Side-chain swaps in a nanobody against a helix-turn-helix protein

Our target is a helix-turn-helix domain-containing protein from Actinomycetes: MTGKELHRVTDAMAVLSLSRSVIYEQLRSGRLRSVRVGRTRLIPASAIAEHIALLEREAADTDDYRAAS

Our starting binder is a nanobody: QVQLQESGGGLVQAGGSLRLSCAASGTISDNNTMGWYRQAPGKEREFVAAISINGFPVYADSVKGRFTISRDNAKNTVYLQMNSLKPEDTAVYYCAVLEGDRSSAIARFYWGQGTQVTVSS

A model of the two together, with the target as the first chain:
Amino acid sequence: MTGKELHRVTDAMAVLSLSRSVIYEQLRSGRLRSVRVGRTRLIPASAIAEHIALLEREAADTDDYRAAS
Amino acid sequence: QVQLQESGGGLVQAGGSLRLSCAASGTISDNNTMGWYRQAPGKEREFVAAISINGFPVYADSVKGRFTISRDNAKNTVYLQMNSLKPEDTAVYYCAVLEGDRSSAIARFYWGQGTQVTVSS
Repeated sequence: MTGKELHRVTDAMAVLSLSRSVIYEQLRSGRLRSVRVGRTRLIPASAIAEHIALLEREAADTDDYRAAS
Repeated sequence: QVQLQESGGGLVQAGGSLRLSCAASGTISDNNTMGWYRQAPGKEREFVAAISINGFPVYADSVKGRFTISRDNAKNTVYLQMNSLKPEDTAVYYCAVLEGDRSSAIARFYWGQGTQVTVSS
């Protein structure tokens, strides 16, 4: 089974564990990359992976919020 | 609040396979993402793979086609099947749970203690 390259906002909401309004904030600001296919906004799988990494870096930078021990 | 228990690490020859498991317990939201990160000596921690509550996986480019992430929601357990292992996959692998805030872009990450994976050539 091949992986999907482009995904809907609802898929990104699920993977990133973020609400619809927060996802749209990330799209508007450019923090989350997207493309248009026809009239539909879709989110590349690579963009989701990059955004997870961005969120992790920001969480690590702002405080040491880890359940490590 | 959230406890993560990893297992499945070890020593394996290049080209071999390992399967990592991580069980989550404690208080977590119903809408969470589980995943794996790794850190090799002298390098920054890097993302490996994650999978949503709905079973939608995302992989780092370096592991696509070789690693498969899956989860069992009844057990709150995430698995990482690692095939065609290379010496450069050698690292401590950390289980993670990502719990997003519904009202902001601030995410909570919960981390396991890590399990060593060593791939000999």

Residues are numbered sequentially along each chain, without antibody conventions. Every structure and binding outcome here is a computer prediction, and none has been measured.

The site is mostly helical. The binder's Thr33 in CDR1, with Ser52, Phe56 and Val58 in CDR2, gathers around target Val15. In CDR3, the backbone of Arg102 hydrogen-bonds to target Ser19, and Phe109 lies against target Leu55, Glu56 and Ala59. From the framework, Phe47 meets target Ala49 and Ile52, while Arg45 and Trp111 meet target Glu56.

1. We begin in CDR2, with histidine in place of Phe56, whose ring rests on target His7, Asp11 and Val15. The mutant ranks far better and becomes the best design so far. The pose shifts, and His56 stays against target His7 and Asp11 while adding a hydrogen bond to His7. A ring that can hydrogen-bond probably suits these polar neighbours better than a purely hydrophobic one.

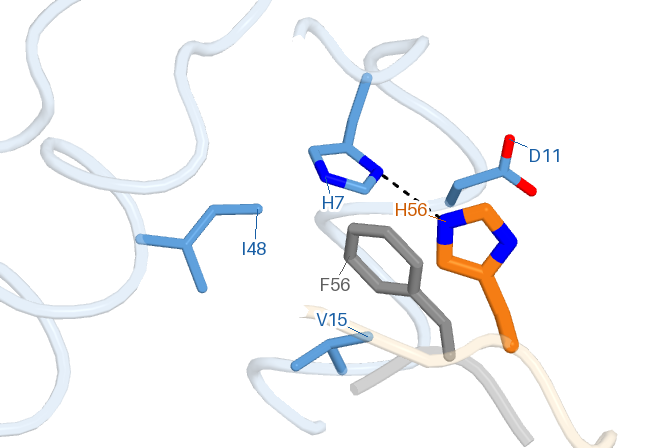
Histidine in place of Phe56, with the old side chain gray, the new one orange, and target His7, Asp11, Val15 and Ile48 blue. Throughout, dashed lines are the polar contacts of just the one model drawn; the description keeps to bonds found in a majority of the models.

2. Now we have aspartate in place of Asn54 in CDR2, and lysine, glycine and glutamine in place of Ser103, Ser104 and Ala105 in CDR3. The first only brushes target Ala14, and the others graze the area around target Val22. We expect a much weaker binder. Gly104 and Gln105 hydrogen-bond to target Ser19, but Arg102 loses its own bond there and Leu98 leaves target Ile52. The new bonds may come at the expense of more useful contacts.

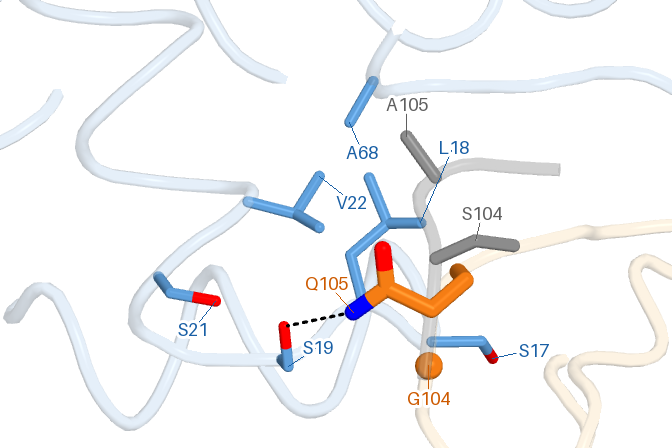
Glutamine in place of Ala105 and glycine in place of Ser104 near target Ser19 and Val22, with the old binder laid onto the new pose.

3. This mutant has proline in place of Tyr59 in CDR2, and serine, glutamate and alanine in place of Gly100, Asp101 and Ser104 in CDR3. Tyr59's backbone hydrogen-bonds to target Glu5; the rest make only glancing contact. By the model, binding is far less likely. Ser100 gains a bond to the backbone of target Leu16, but the bond to target Glu5 disappears. Proline, lacking a backbone NH, is a plausible cause, though the swaps cannot be separated.

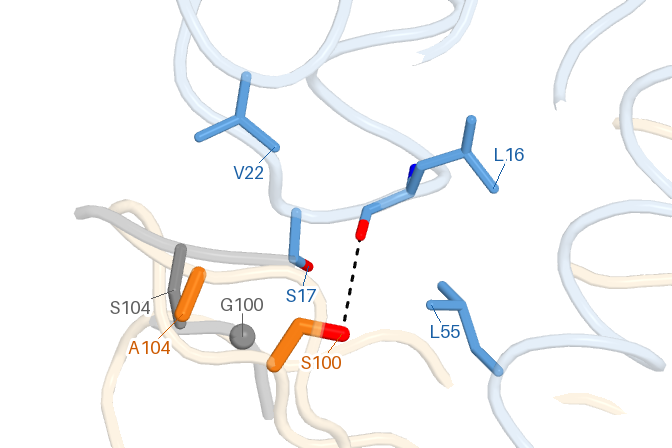
Serine in place of Gly100 and alanine in place of Ser104, near target Leu16, Ser17 and Val22.

4. Next comes proline in place of Arg102, the CDR3 residue whose backbone bonds to target Ser19. This swap is expected to reduce affinity sharply. The model finds no reliable pose, so we can only infer that proline disrupts that bond or bends the loop away.

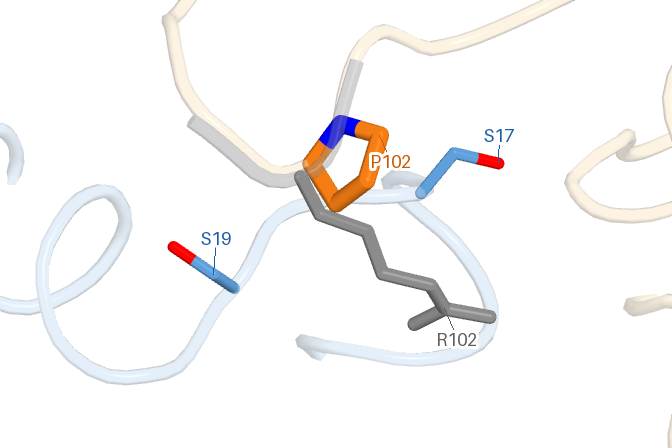
Proline in place of Arg102, beside target Ser17 and Ser19.

5. At the base of CDR3 we have methionine in place of Leu98, which currently leans on target Ile52. The swap is expected to enhance affinity, and it joins His56 in the best design so far. Met98 reaches both Leu16 and Ile52 of the target, and Asn31 and Arg102 gain hydrogen bonds to target Ser17 and Ser19, respectively. The longer, more flexible chain seems to span two hydrophobic residues that leucine reaches one at a time.

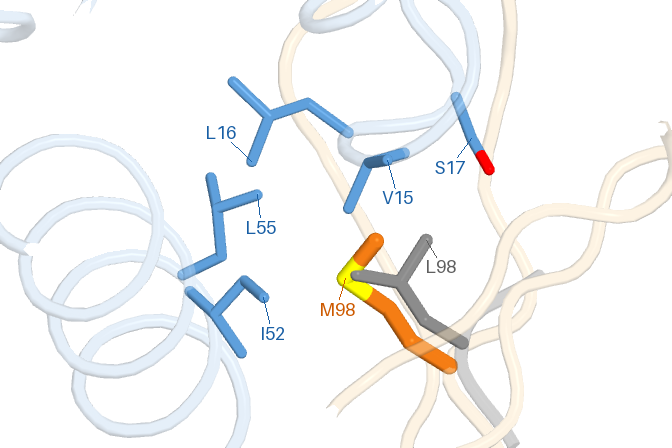
Methionine in place of Leu98, near target Leu16, Ile52 and Leu55.

6. Consider aspartate in place of Thr33, with tyrosine, asparagine and isoleucine in place of Met98, Asp101 and Phe109. Thr33 bonds to the backbone of target Val15, Met98 and Phe109 share target Ile52, and Asp101 skims target Ser17. The mutant ranks far worse, with no dependable pose. A carboxylate beside a backbone carbonyl could be costly, as could reshaping two hydrophobic contacts at once.

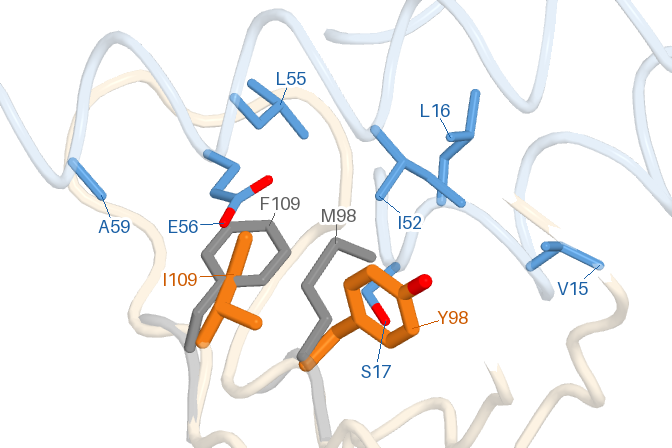
Tyrosine in place of Met98 and isoleucine in place of Phe109, laid onto the earlier pose near target Leu16, Ile52 and Leu55.

7. Here is proline in place of Ala105, a CDR3 residue now resting on target Gln26. The ranking is essentially unchanged, and alanine stays. Pro105 touches target Val22 as well as Gln26, so the loop apparently accepts a rigid residue here without profiting from the extra contact.

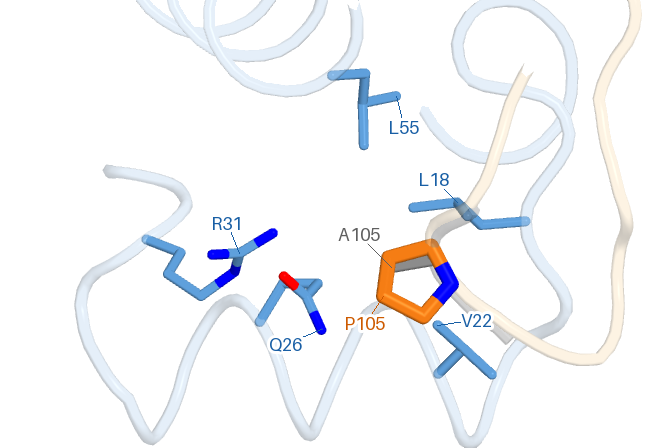
Proline in place of Ala105, near target Val22 and Gln26.

8. Further along CDR3 comes tyrosine in place of Phe109, which lies across target Ile52, Leu55 and Glu56. This is expected to be a far weaker binder, and the model cannot place it with confidence. The only addition is a hydroxyl, which may crowd the target helix or be buried without a partner.

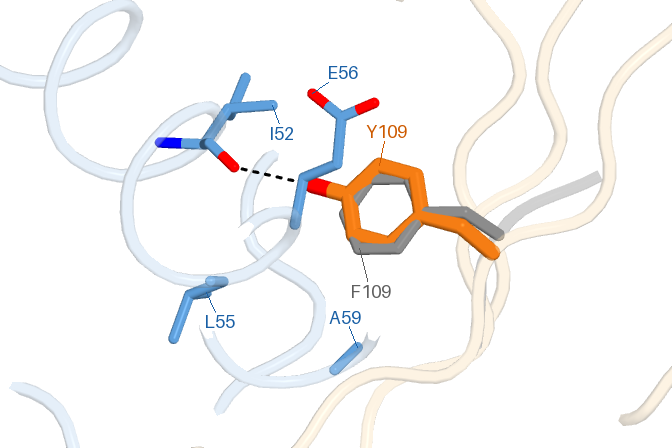
Tyrosine in place of Phe109, by target Ile52, Leu55, Glu56 and Ala59.

9. What about leucine in place of Phe109, facing those same three target residues? By the model, this mutant is much less likely to bind, and no settled pose emerges. Hydrophobicity alone seems insufficient; the helix probably favors the broad, flat ring.

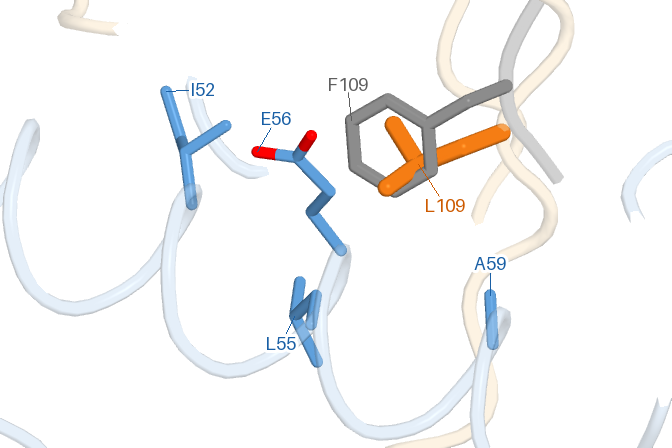
Leucine in place of Phe109, by target Ile52, Leu55, Glu56 and Ala59.

10. Across the three loops we have aspartate in place of Asn31, phenylalanine in place of His56, and glycines in place of Ile53 and Ser104. Asn31 hydrogen-bonds to target Ser17 and His56 to target His7, while the other two make little or no contact. The combination ranks far worse. Both bonds vanish, although Phe56 still lies against the target. Undoing the first swap probably contributes, and the glycines may also loosen their loops.

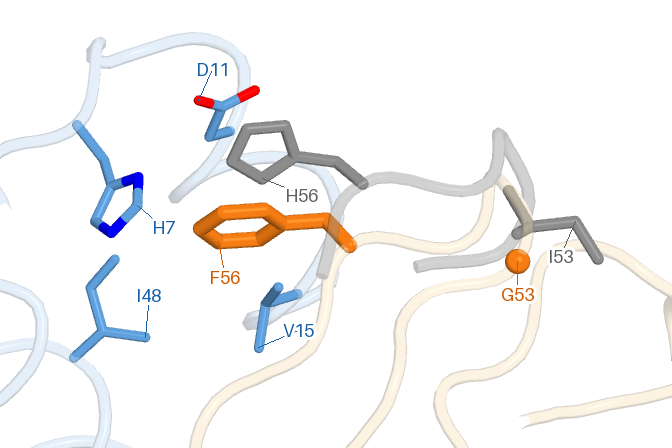
Phenylalanine in place of His56 and glycine in place of Ile53, with target His7, Asp11, Val15 and Ile48.

11. In CDR2 we now have glutamate in place of Val58, which nestles among target His7, Val15, Ala45 and Ile48. The swap is expected to reduce affinity greatly. There is no trustworthy pose to inspect, but a longer, charged side chain would presumably fit badly in this largely hydrophobic hollow.

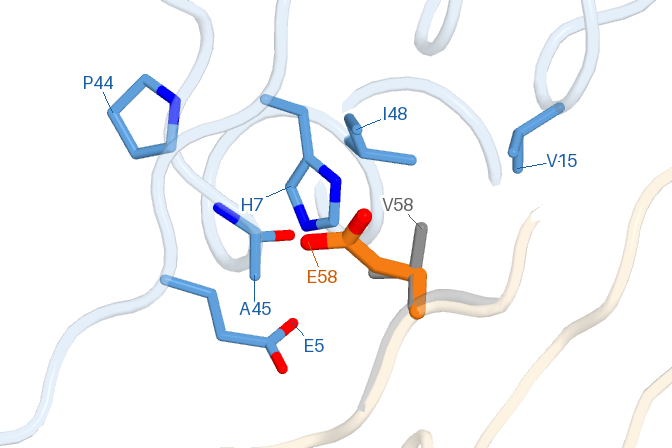
Glutamate in place of Val58, laid onto the earlier pose among target His7, Val15, Ala45 and Ile48.

12. This mutant carries asparagine in place of Ser52, serine in place of Tyr59, leucine in place of Ser103 and tyrosine in place of Phe109. Ser52 sits on target Ala14 and Val15, Phe109 covers the helix around target Leu55, and the other two hardly reach the target. Binding is far less likely, by the model, which offers no firm pose. Tyr109 does comparable damage alone, so we learn little about its companions.

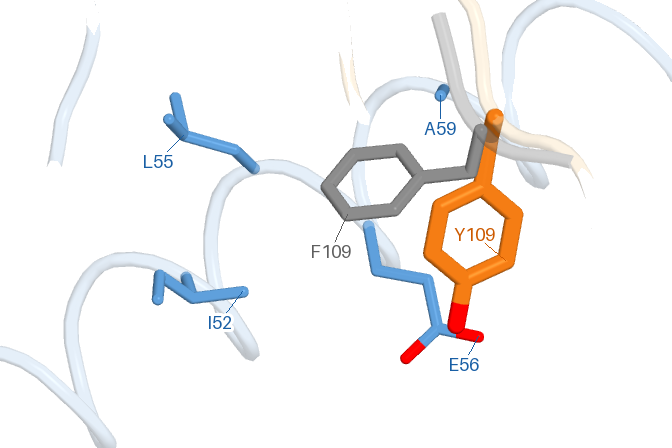
Tyrosine in place of Phe109, laid onto the earlier pose by target Ile52, Leu55 and Glu56.

13. Now take alanine in place of Ser52, with arginine, asparagine and proline in place of Asp101, Ser103 and Ala105. Ser52 contacts target Ala14 and Val15, and Ala105 target Gln26; the middle two graze target Ser17 and Val22. We expect a stronger binder, and all four swaps enter the best design so far. Ala52 keeps the same neighbours, Arg101 and Asn103 remain peripheral, and Pro105 adds target Val22. That proline is neutral alone, suggesting that the other swaps or their combination matter, but the contacts do not explain the gain.

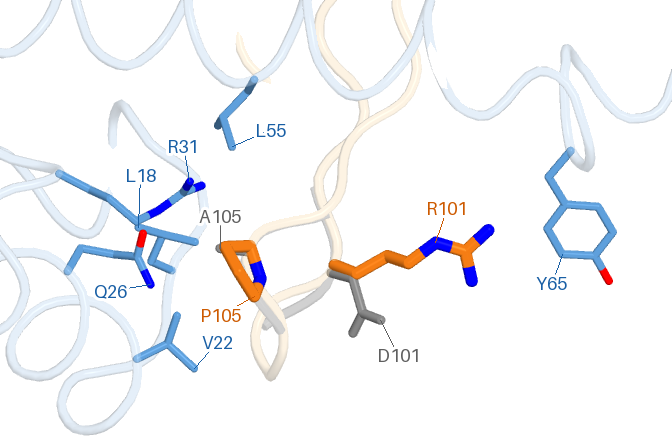
Proline in place of Ala105 and arginine in place of Asp101, with target Val22, Gln26 and Tyr65.

14. Back in CDR2, we have tryptophan in place of Tyr59, whose backbone hydrogen-bonds to target Glu5. The mutant ranks worse. Trp59 merely brushes target Ala45, the bond is gone, and the binder's Lys64 no longer lies against target Glu5. The larger ring may nudge this edge of the interface apart.

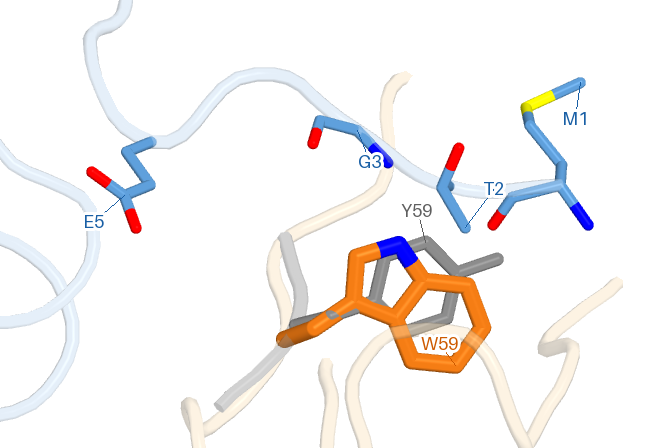
Tryptophan in place of Tyr59, near target Gly3 and Glu5.

15. Leucine in place of Phe109 returns on the updated design, where the ring still covers target Ile52, Leu55 and Glu56. Again we expect a much weaker binder. This time there is a pose to read, and Leu109 retains only target Glu56. Losing both hydrophobic partners supports the idea that leucine lacks the necessary reach.

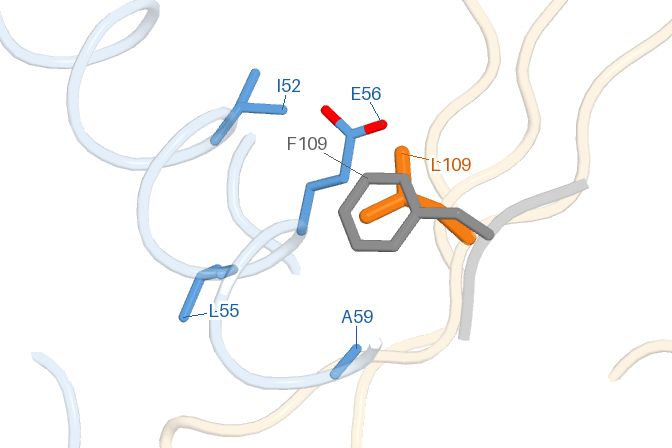
Leucine in place of Phe109, alongside target Ile52, Leu55 and Glu56.

16. Next we have leucine in place of Asn31, arginine in place of Ala52, and tryptophans in place of Val58 and Ala107. Asn31 touches target Ser17, Ala52 and Val58 flank target Val15, and Ala107 skims target Ala59. The mutant ranks far worse and has no convincing pose. Bulky side chains at the close-fitting positions 52 and 58 are likely obstacles, though neither swap is isolated.

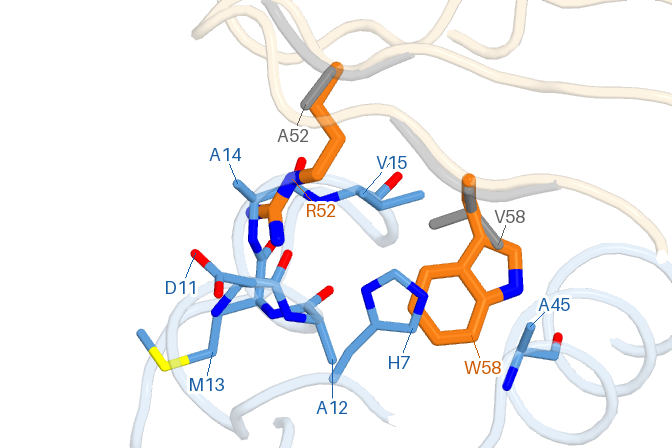
Tryptophan in place of Val58 and arginine in place of Ala52, laid onto the earlier pose near target His7, Ala14 and Val15.

17. In CDR3 comes phenylalanine in place of Arg101, which only grazes target Ser17. Predicted affinity holds about level, so arginine stays. Phe101 is just as peripheral, although the binder's Ala107 picks up target Leu55. The side chain at 101 appears to contribute little directly.

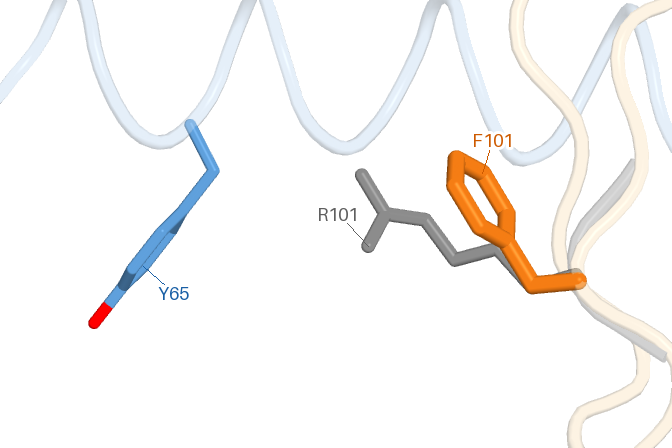
Phenylalanine in place of Arg101, with target Tyr65.

18. Consider proline in place of Ala52, on target Ala14 and Val15. By the model, binding is about equally likely, and alanine is retained. Pro52 keeps both contacts, His56 moves its hydrogen bond from target His7 to target Asp11, and Tyr59 loses its bond to target Glu5. The compact ring seems to fit, with gains and losses roughly cancelling.

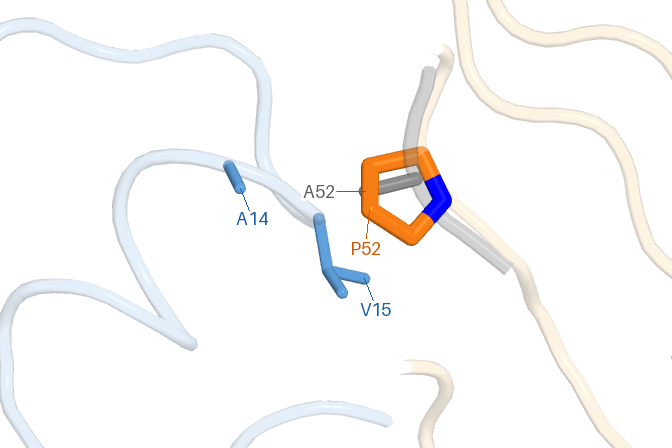
Proline in place of Ala52, against target Ala14 and Val15.

19. Here we have tyrosine in place of Val58, amid target His7, Val15, Ala45 and Ile48. This is expected to reduce affinity substantially, and the model cannot settle on a pose. Taken with the glutamate result, it suggests a hollow with little room for larger or more polar side chains.

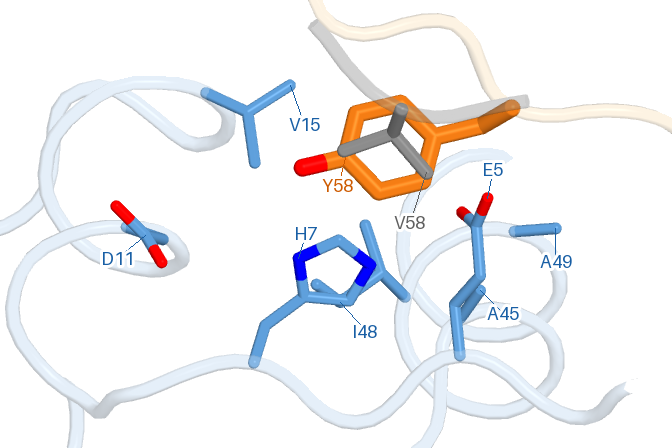
Tyrosine in place of Val58, among target His7, Val15, Ala45 and Ile48.

The best design overall is mutant 13, carrying Ala52, His56, Met98, Arg101, Asn103 and Pro105. It ranks far better than the start, and its interface is predicted with confidence.

Its sequence is: QVQLQESGGGLVQAGGSLRLSCAASGTISDNNTMGWYRQAPGKEREFVAAIAINGHPVYADSVKGRFTISRDNAKNTVYLQMNSLKPEDTAVYYCAVMEGRRNSPIARFYWGQGTQVTVSS

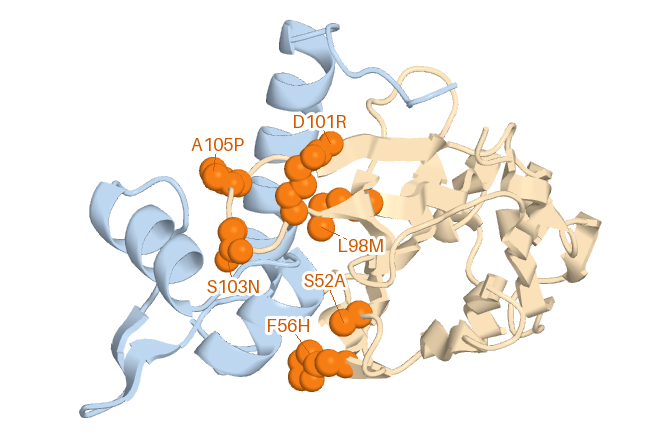
The whole final complex, with the target pale blue, the binder pale orange and side chains that differ from the start as orange spheres.

So what does this target want from a binder? In CDR2, the predictions favor histidine at 56, able to hydrogen-bond beside target His7 and Asp11, a small hydrophobic valine at 58, and a compact residue at 52. In CDR3, they favor flexible methionine at 98, bridging target Leu16 and Ile52, and phenylalanine at 109, across target Ile52, Leu55 and Glu56.

Around that core, the favored design keeps hydrogen bonds from Thr33 to target Val15, and from the backbones of Tyr59 and Arg102 to target Glu5 and Ser19. Its framework adds salt bridges from Arg45 to target Glu56 and from Lys64 to target Glu5, though no swap tests these.

The predictions leave some freedom at binder positions 101 and 105. They argue against charge or bulk at 58, tryptophan at 59, proline at 102, and even such close substitutes as tyrosine or leucine at 109.